Let's begin with a glutamate. It sits on a helix of our target, the MTTase N-terminal domain of the ribosomal protein uS12 methylthiotransferase RimO from Syntrophobacter fumaroxidans, and all three binding loops of our nanobody gather around it.

Here is the target: KSAALVSLGCAKNLVDSESMVSQLIELGYEMTPEVSQAALILVNTCGFLESAVRESIDTVLQLAGYKASGSCEKLVVAGCMVQRYGKKLLGLLPEVDLFLGTSHCHALKSFIRDHEA

And here is the starting nanobody: EVQLVESGGGVVQPGGSLRLSCAASGFTKDIDSTYWYRQAAGIERELIASILSGGSTYYVKSVKGRFTISRDNSENTMYLQMNSLRAEDTGLYYCAKVRITLPSSRYRIVEVYMYWGQGTLVTVSS

Structure prediction before any mutation:
């Protein structure tokens, strides 16, 4: 089973992305750059500026299309946008299976296991 | 071009030790993480250990306490020290690296790619 990462943001996002990618690998995913072929898409978002938030939302909406027209079974959105906006995102992004704020990025593996249970 | 070459496999008796090496070329100095997998005959390869760019390590239960993953950044080489080997450790051992890089254009899409070596065979047999 394959996973793809779409990371929107600065170099700080790369450290969180590495941690989350390693957790997906521990769950048995292999990483692919081919987003349309991935069973899980992880989006690591930026929320520092309003323009970055809009870009993040637009990106998530585009990727949600792969749940209908691609291989995507799980769409996970993490990072600063989630930390900042929380539950406000639920109505805007209904295709997203799991939202994780920056404070929870280290626990991605356990959240995915709980979601599947 | 990214290339990974494993070495150090061989035949050992139960209780023995081996040190596997993974030499990498073509990698940048970005955030890189390294993983060791093994594949026994007839099954899918399985993750056994990892080391992240910051030095954090992970081991699956079956090897924890017996195997140690490490790296030498000056030689761009990763290692797996395998002690107290058992027959069930027999298999083909792969190193893999995950590279996470920013694209040159403006934080758009980060390319995340796994690179694999060709494997080195470990046989634990009396």
């Amino acid at each position: 089973k394959s996973a793809a990462l779409v990371s929107l943001g600065c170099a700080k996002n790369l450290v969180d992305s590495e941690s989350m990618v390693s957790q997906l690998i521990e769950l048995g995913y292999e990483m692919t750059p081919e987003v349309s072929q991935a069973a899980l898409i992880l989006v690591n978002t930026c929320g520092f500026l309003e323009s970055a938030v809009r870009e993040s939302i637009d990106t998530v909406l585009q990727l949600a299309g792969y749940k209908a027209s691609g291989s995507c079974e799980k769409l996970v959105v993490a990072g600063c946008m989630v930390q900042r906006y929380g539950k406000k995102l639920l109505g805007l992004l209904p295709e997203v299976d799991l939202f994780l704020g920056t404070s929870h990025c280290h626990a991605l593996k356990s959240f995915i296991r709980d979601h599947e249970a | 071009e990214v290339q990974l070459v494993e070495s150090g496999g061989g035949v050992v008796q139960p209780g023995g030790s081996l040190r596997l090496s993974c030499a990498a070329s073509g990698f940048t100095k970005d955030i890189d993480s390294t993983y060791w997998y093994r594949q026994a005959a007839g099954i899918e390869r399985e993750l056994i250990a990892s080391i992240l760019s910051g030095g954090s390590t992970y081991y699956v239960k079956s090897v924890k306490g017996r195997f140690t993953i490490s790296r030498d950044n000056s030689e761009n080489t990763m290692y797996l020290q395998m002690n107290s080997l058992r027959a069930e450790d027999t298999g083909l051992y792969y190193c893999a690296k995950v590279r996470i890089t920013l694209p040159s254009s403006r934080y758009r899409i980060v390319e995340v790619y796994m690179y694999w070596g060709q494997g080195t065979l470990v046989t634990v047999s009396s």

Every structure here is predicted, and every outcome is computed from the modelled interface, not measured. Numbering runs sequentially along each chain, which makes our glutamate Glu18. Each candidate is built on the best design so far, the baseline.

## Candidate 1

The binder carrying Leu52→Lys, Tyr107→Asn and Met114→Gly is predicted to engage the target far less strongly than the baseline does. Leu52 in CDR2 normally rests against the target's Glu18 and Ser22, while in CDR3 Tyr107 grazes its Leu8 and Met114 covers its Glu30 and Met31. The candidate has no reliable pose, and we can't apportion the blame.

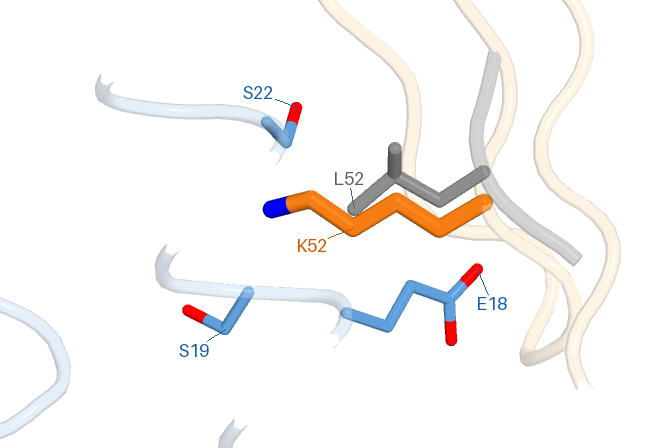
Leu52→Lys, with the old side chain gray, the new one orange, and target Glu18, Ser19 and Ser22 blue. Throughout, dashed lines are the polar contacts of just the one model drawn; some don't hold up in repeat predictions, and the text doesn't count them.

## Candidate 2

Met114→Ala, against this target: predicted unfavorable. Alanine no longer reaches the target's Glu30 and Met31, and the binder's framework lets go of Glu30 too, losing the Arg45 salt bridge and the Trp116 contact. The long methionine seems to hold this corner together, and it stays.

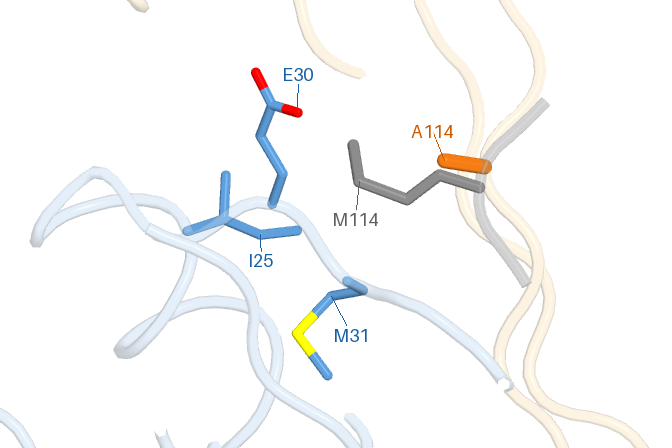
Met114→Ala beside target Ile25, Glu30 and Met31.

## Candidate 3

Here's my read on Tyr113→Arg: probably a gain in predicted affinity. Either side chain at this CDR3 position lies against the target's Pro33, and the binder's Ile100 loses touch with target Ser17, so the contacts don't explain the gain. A positive charge may suit this glutamate-rich surface. We carry Arg113 forward.

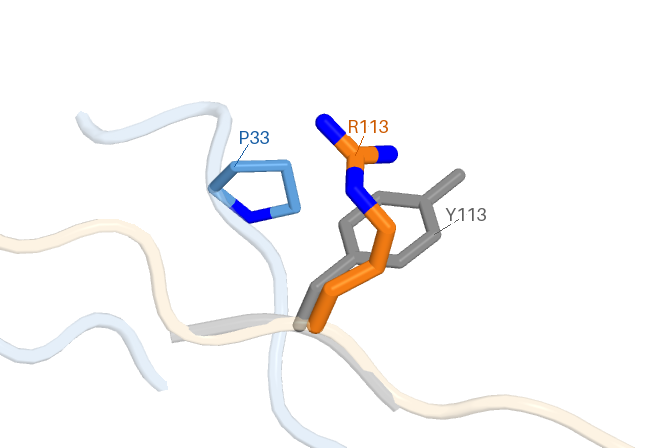
Tyr113→Arg beside target Pro33.

## Candidate 4

If we make Ser33→Lys and Ser53→Lys, the nanobody is expected to bind far less strongly. In the baseline, Ser33 in CDR1 brushes the target's Glu18, and Ser53 in CDR2 hydrogen-bonds to it through backbone and side chain. Lysine beside glutamate sounds attractive, yet no dependable pose emerges, perhaps for lack of room.

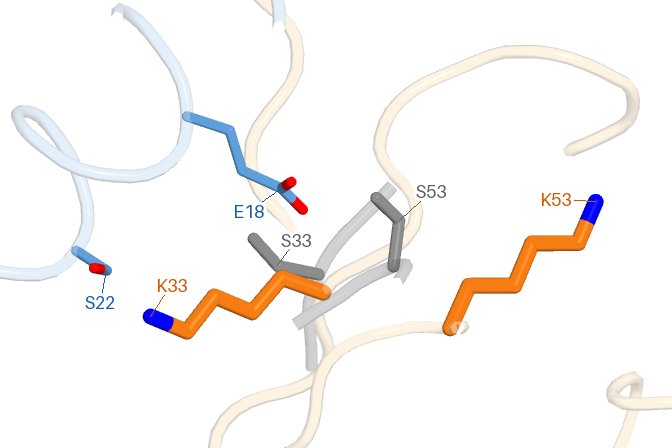
Ser33→Lys and Ser53→Lys laid onto the earlier pose, with target Glu18 and Ser22.

## Candidate 5

Predicted affinity for Tyr35→Pro with Arg108→Asn: severely compromised. The baseline sets Tyr35 of CDR1 against the target's Ser22 and Ile25, and Arg108 of CDR3 against its Leu8. Proline removes both an aromatic ring and a backbone hydrogen-bond donor, but with paired changes and an uncertain pose, it is only a suspect.

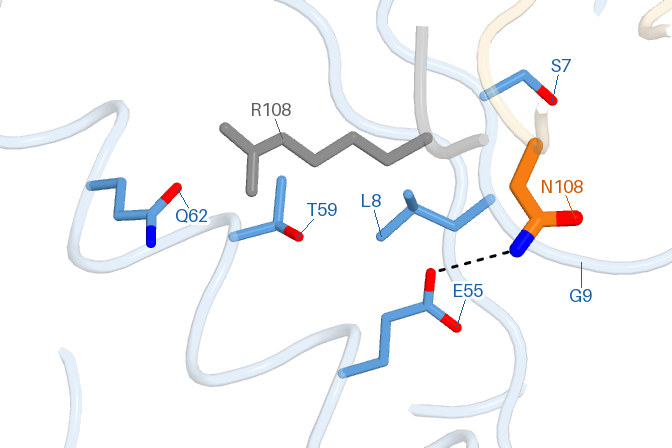
Arg108→Asn near target Leu8, Glu55 and Thr59.

## Candidate 6

The Leu52→Tyr variant is modelled as engaging the target much more weakly than the baseline. Tyrosine keeps target Ser22 but trades packing against Glu18 for a hydrogen bond to Glu26. Elsewhere in the binder, Ser33 gains a hydrogen bond to target Glu18 and Val112 meets target Val21, while Tyr35 loses Ser22. The new bonds apparently can't make up for a disturbed fit along the helix.

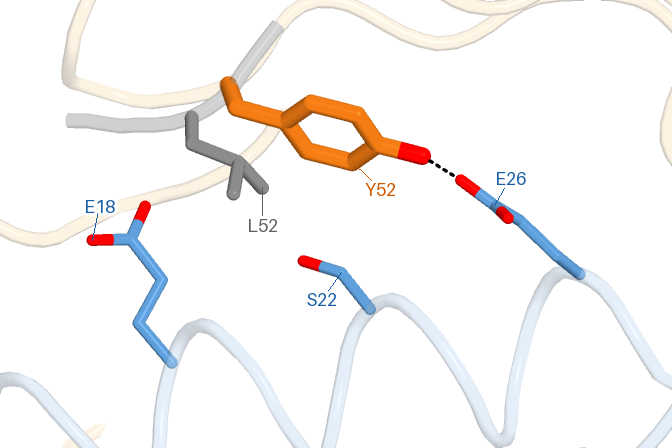
Leu52→Tyr with target Glu18, Ser22 and Glu26.

## Candidate 7

Tyr35→Met, against this target: strongly unfavorable in the prediction. Without the ring that lies on the target's Ser22 and Ile25, the binder can't be placed with confidence. Methionine is hydrophobic too, so I infer that tyrosine's shape, or perhaps its hydroxyl, matters.

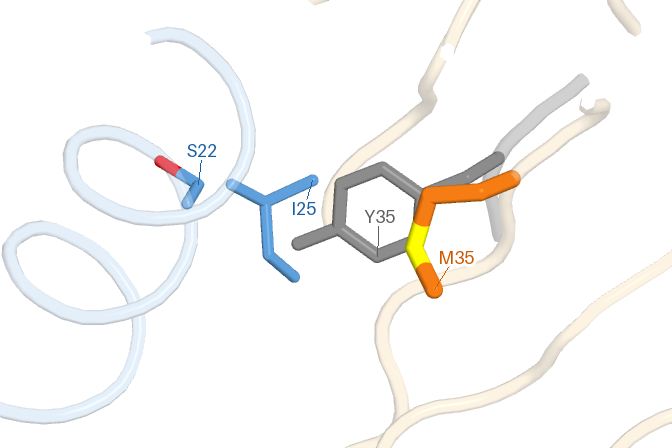
Tyr35→Met beside target Ser22 and Ile25.

## Candidate 8

My read on Ser33→Ile: probably a large loss in predicted affinity. Serine only skims the target's Glu18, yet isoleucine leaves no trustworthy pose. A light contact doesn't imply spare room, and a branched side chain may crowd the helix.

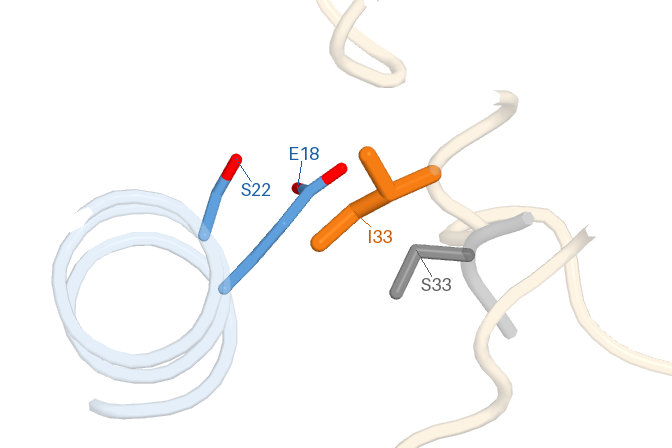
Ser33→Ile near target Glu18 and Ser22.

## Candidate 9

Give the binder Tyr35→Trp, Leu52→Ile and Leu102→Ile, and it is predicted to bind far less strongly. These look conservative, but the originals all touch the target helix: Tyr35 at Ser22 and Ile25, Leu52 at Glu18 and Ser22, and CDR3's Leu102 at Leu14. Exact shape may matter, though the unsettled pose can't tell us where.

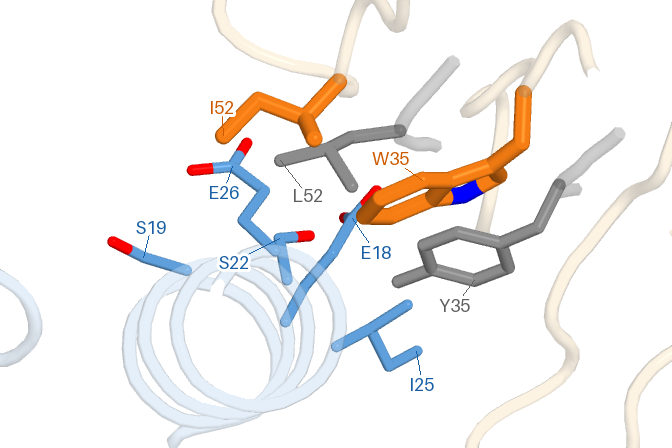
Tyr35→Trp and Leu52→Ile along target Glu18, Ser22, Ile25 and Glu26.

## Candidate 10

Computed affinity for Ser33→Lys, Leu52→Glu and Val110→Asn: badly compromised. Lys33 leaves the target's Glu18 for Ser22 and a salt bridge with Glu26, and Asn110 in CDR3 adds a hydrogen bond to its contact with target Ser7. But Glu52 loses leucine's contacts, possibly repelled by the acidic helix. The binder's Ser53 also loses its backbone bond to Glu18, and Ile31 and Tyr35 part from target Leu14 and Ser22, respectively.

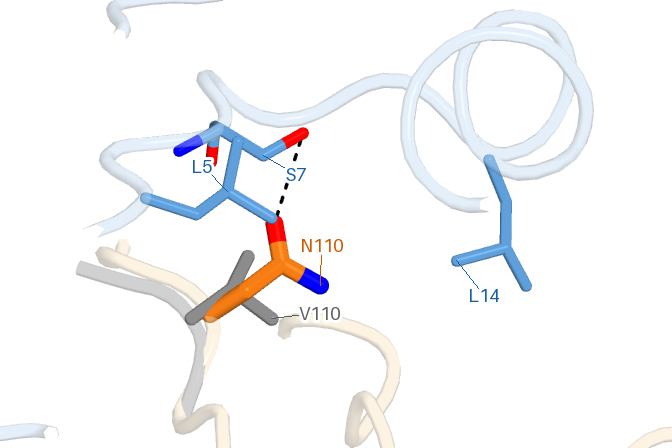
Val110→Asn with target Leu5, Ser7 and Leu14.

## Candidate 11

The variant with Ile100→Leu and Glu111→Thr, both in CDR3, is predicted to engage the target more strongly than the baseline. Where isoleucine touches the target's Leu14, Glu18 and Val21, leucine touches Ser17 and Glu18. Position 111 makes no lasting contact either way, though shedding a negative charge could help near an acidic surface. Either change might be responsible, and we keep both.

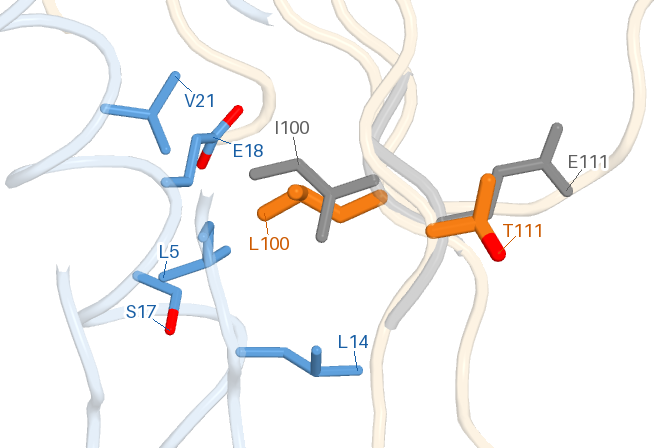
Ile100→Leu and Glu111→Thr with target Leu14, Ser17, Glu18 and Val21.

## Candidate 12

Lys29→Ser, against this target: essentially no predicted effect. Neither residue at this CDR1 position holds on to the target. The binder's Met114 picks up target Ile25 while Leu100 drops target Ser17, and the baseline stands.

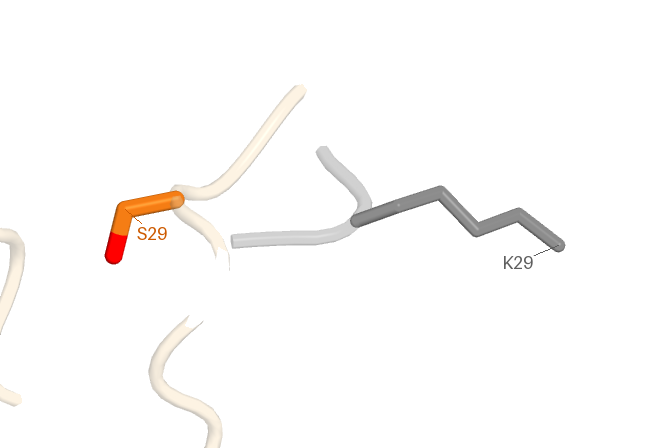
Lys29→Ser, with the old binder laid onto the new pose.

## Candidate 13

Here's my read on Ser33→Ile in the current baseline: probably a steep loss in modelled affinity. Serine now sits against the target's Glu18, and isoleucine again yields no convincing pose. The revised CDR3 hasn't made this position more forgiving.

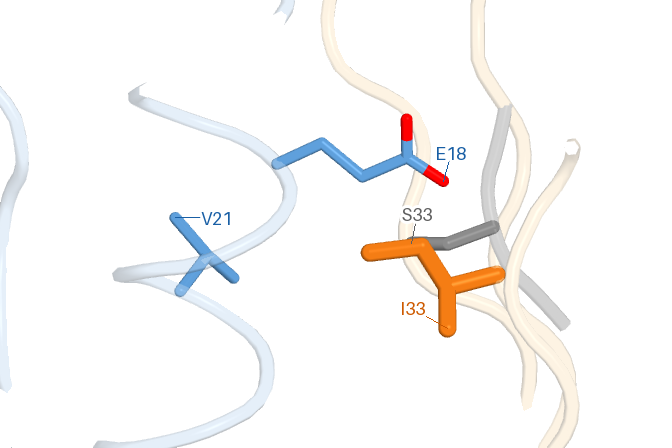
Ser33→Ile near target Glu18 and Val21.

## Candidate 14

If we combine Ser33→Ile, Leu102→Pro and Ser104→Pro, we get far weaker predicted binding. Ile33 and Pro102 retain contact with the target's Glu18 and Leu14, respectively, and position 104 in CDR3 stays off the interface. However, the binder's Tyr35 and Leu52 both lose target Ser22. That fits crowding at position 33, although the prolines may contribute.

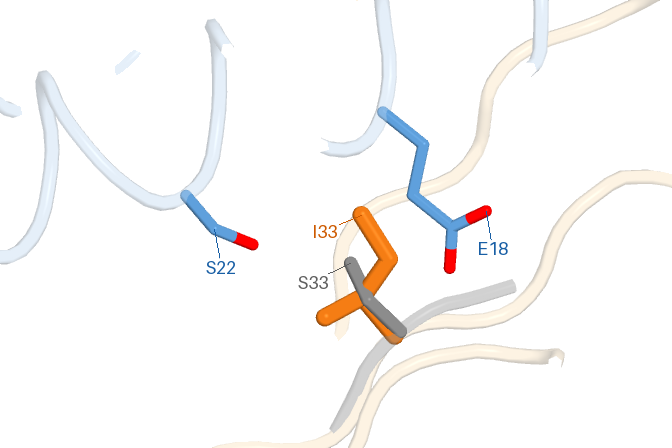
Ser33→Ile beside target Glu18 and Ser22.

## Candidate 15

Expected affinity for Tyr107→Pro: about unaltered. Neither residue has a stable target contact here. The binder's Arg108 loses its salt bridge with target Glu55, which suggests that bridge contributes little. We stay with tyrosine.

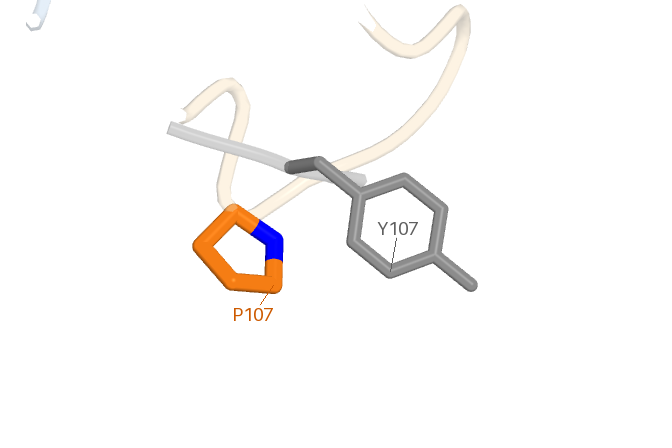
Tyr107→Pro, with no target residue close enough to draw.

## Candidate 16

With Lys29→Ser, Asp30→Gly and Thr34→Ser, the binder is predicted to engage the target more strongly than the baseline. None of these CDR1 positions makes a persistent contact, before or after. Farther away, Met114 gains target Ile25 and Val110 loses target Leu14, which hardly explains the result. Lys29→Ser alone is neutral, so I suspect the other changes, or the combination, help the loop settle. All three go forward.

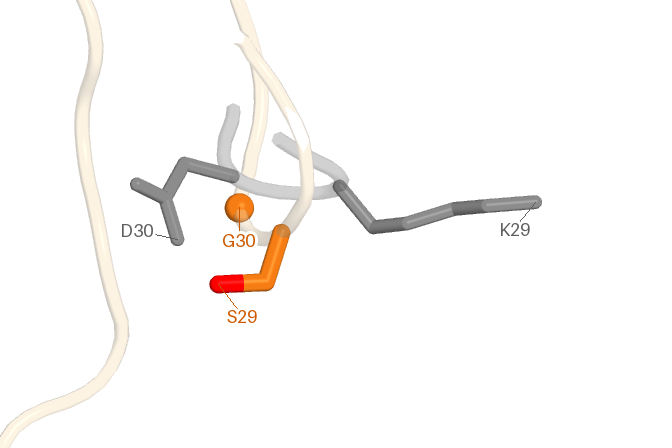
Lys29→Ser and Asp30→Gly in the binder.

## Candidate 17

Ser104→Pro, against this target: no appreciable computed effect. Serine and proline alike lack a steady partner on the target, so the loop appears to tolerate stiffening here. The baseline keeps serine.

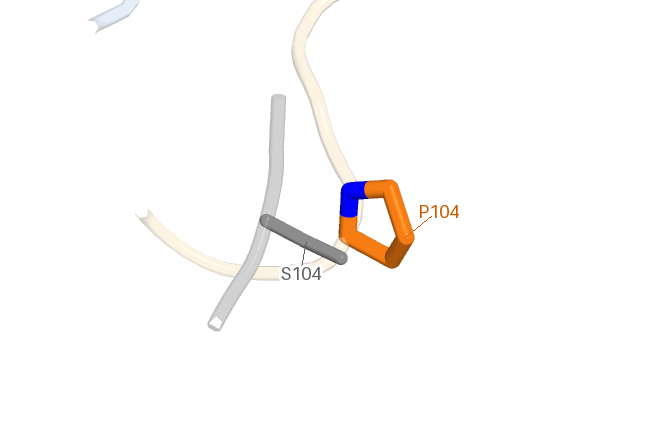
Ser104→Pro, with no target residue in view.

## Candidate 18

My read on Ser33→Ile with Arg99→His: probably a large drop in predicted affinity. Position 99 in CDR3 has no consistent target contact in either form. Ile33 reaches the target's Val21 as well as Glu18, and binder Ile109 gains target Val6. But Tyr35 and Leu52 again lose target Ser22, and Arg45 loses its bridge to target Glu30. Bulk at position 33 is again my suspect.

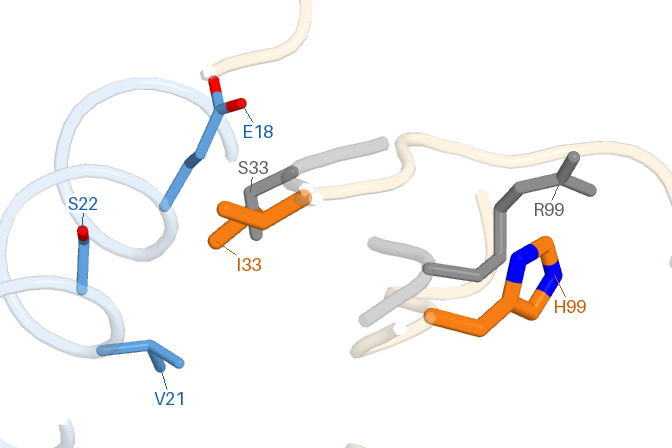
Ser33→Ile and Arg99→His with target Glu18, Val21 and Ser22.

## What this target wants

The best design is candidate 16, carrying Lys29→Ser, Asp30→Gly, Thr34→Ser, Ile100→Leu, Glu111→Thr and Tyr113→Arg. Its modelled interface is confident, and its predicted binding is far better than the starting nanobody's.

Here is its sequence: EVQLVESGGGVVQPGGSLRLSCAASGFTSGIDSSYWYRQAAGIERELIASILSGGSTYYVKSVKGRFTISRDNSENTMYLQMNSLRAEDTGLYYCAKVRLTLPSSRYRIVTVRMYWGQGTLVTVSS

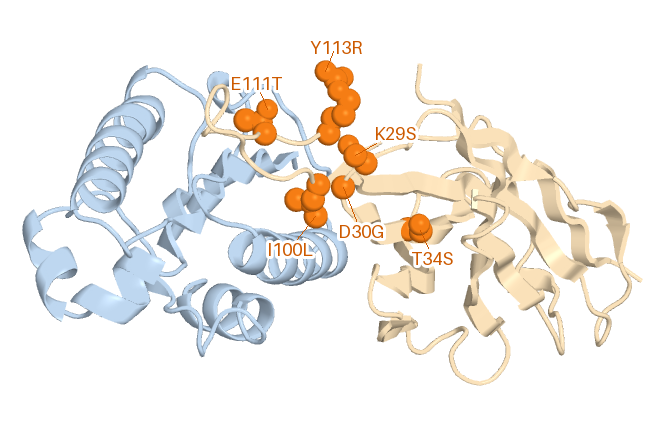
The final complex, with the target pale blue, the binder pale orange and the changed side chains as orange spheres.

So we return to the target's Glu18 and its helix. The predictions favor a binder with small serines at 33 and 53, the latter hydrogen-bonding to that glutamate, and with Tyr35 and Leu52 fitted against target Ser22. They also favor a long, nonpolar Met114 over the target's Ile25, Glu30 and Met31, alongside the salt bridge from framework Arg45.

In CDR3, they favor Arg113 against target Pro33, and Leu100 on the helix in company with Thr111. Each accepted candidate also makes the binder's net charge more positive, though charge is never isolated as the cause.

What they discourage is bulk at binder position 33, lysines crowded around Glu18, a shortened side chain at 114, and the replacements tried for Tyr35 and Leu52. Every candidate that pulls Tyr35 off target Ser22 fares far worse, even with new hydrogen bonds or a new salt bridge. The predictions favor preserving that close fit and seeking gains around it.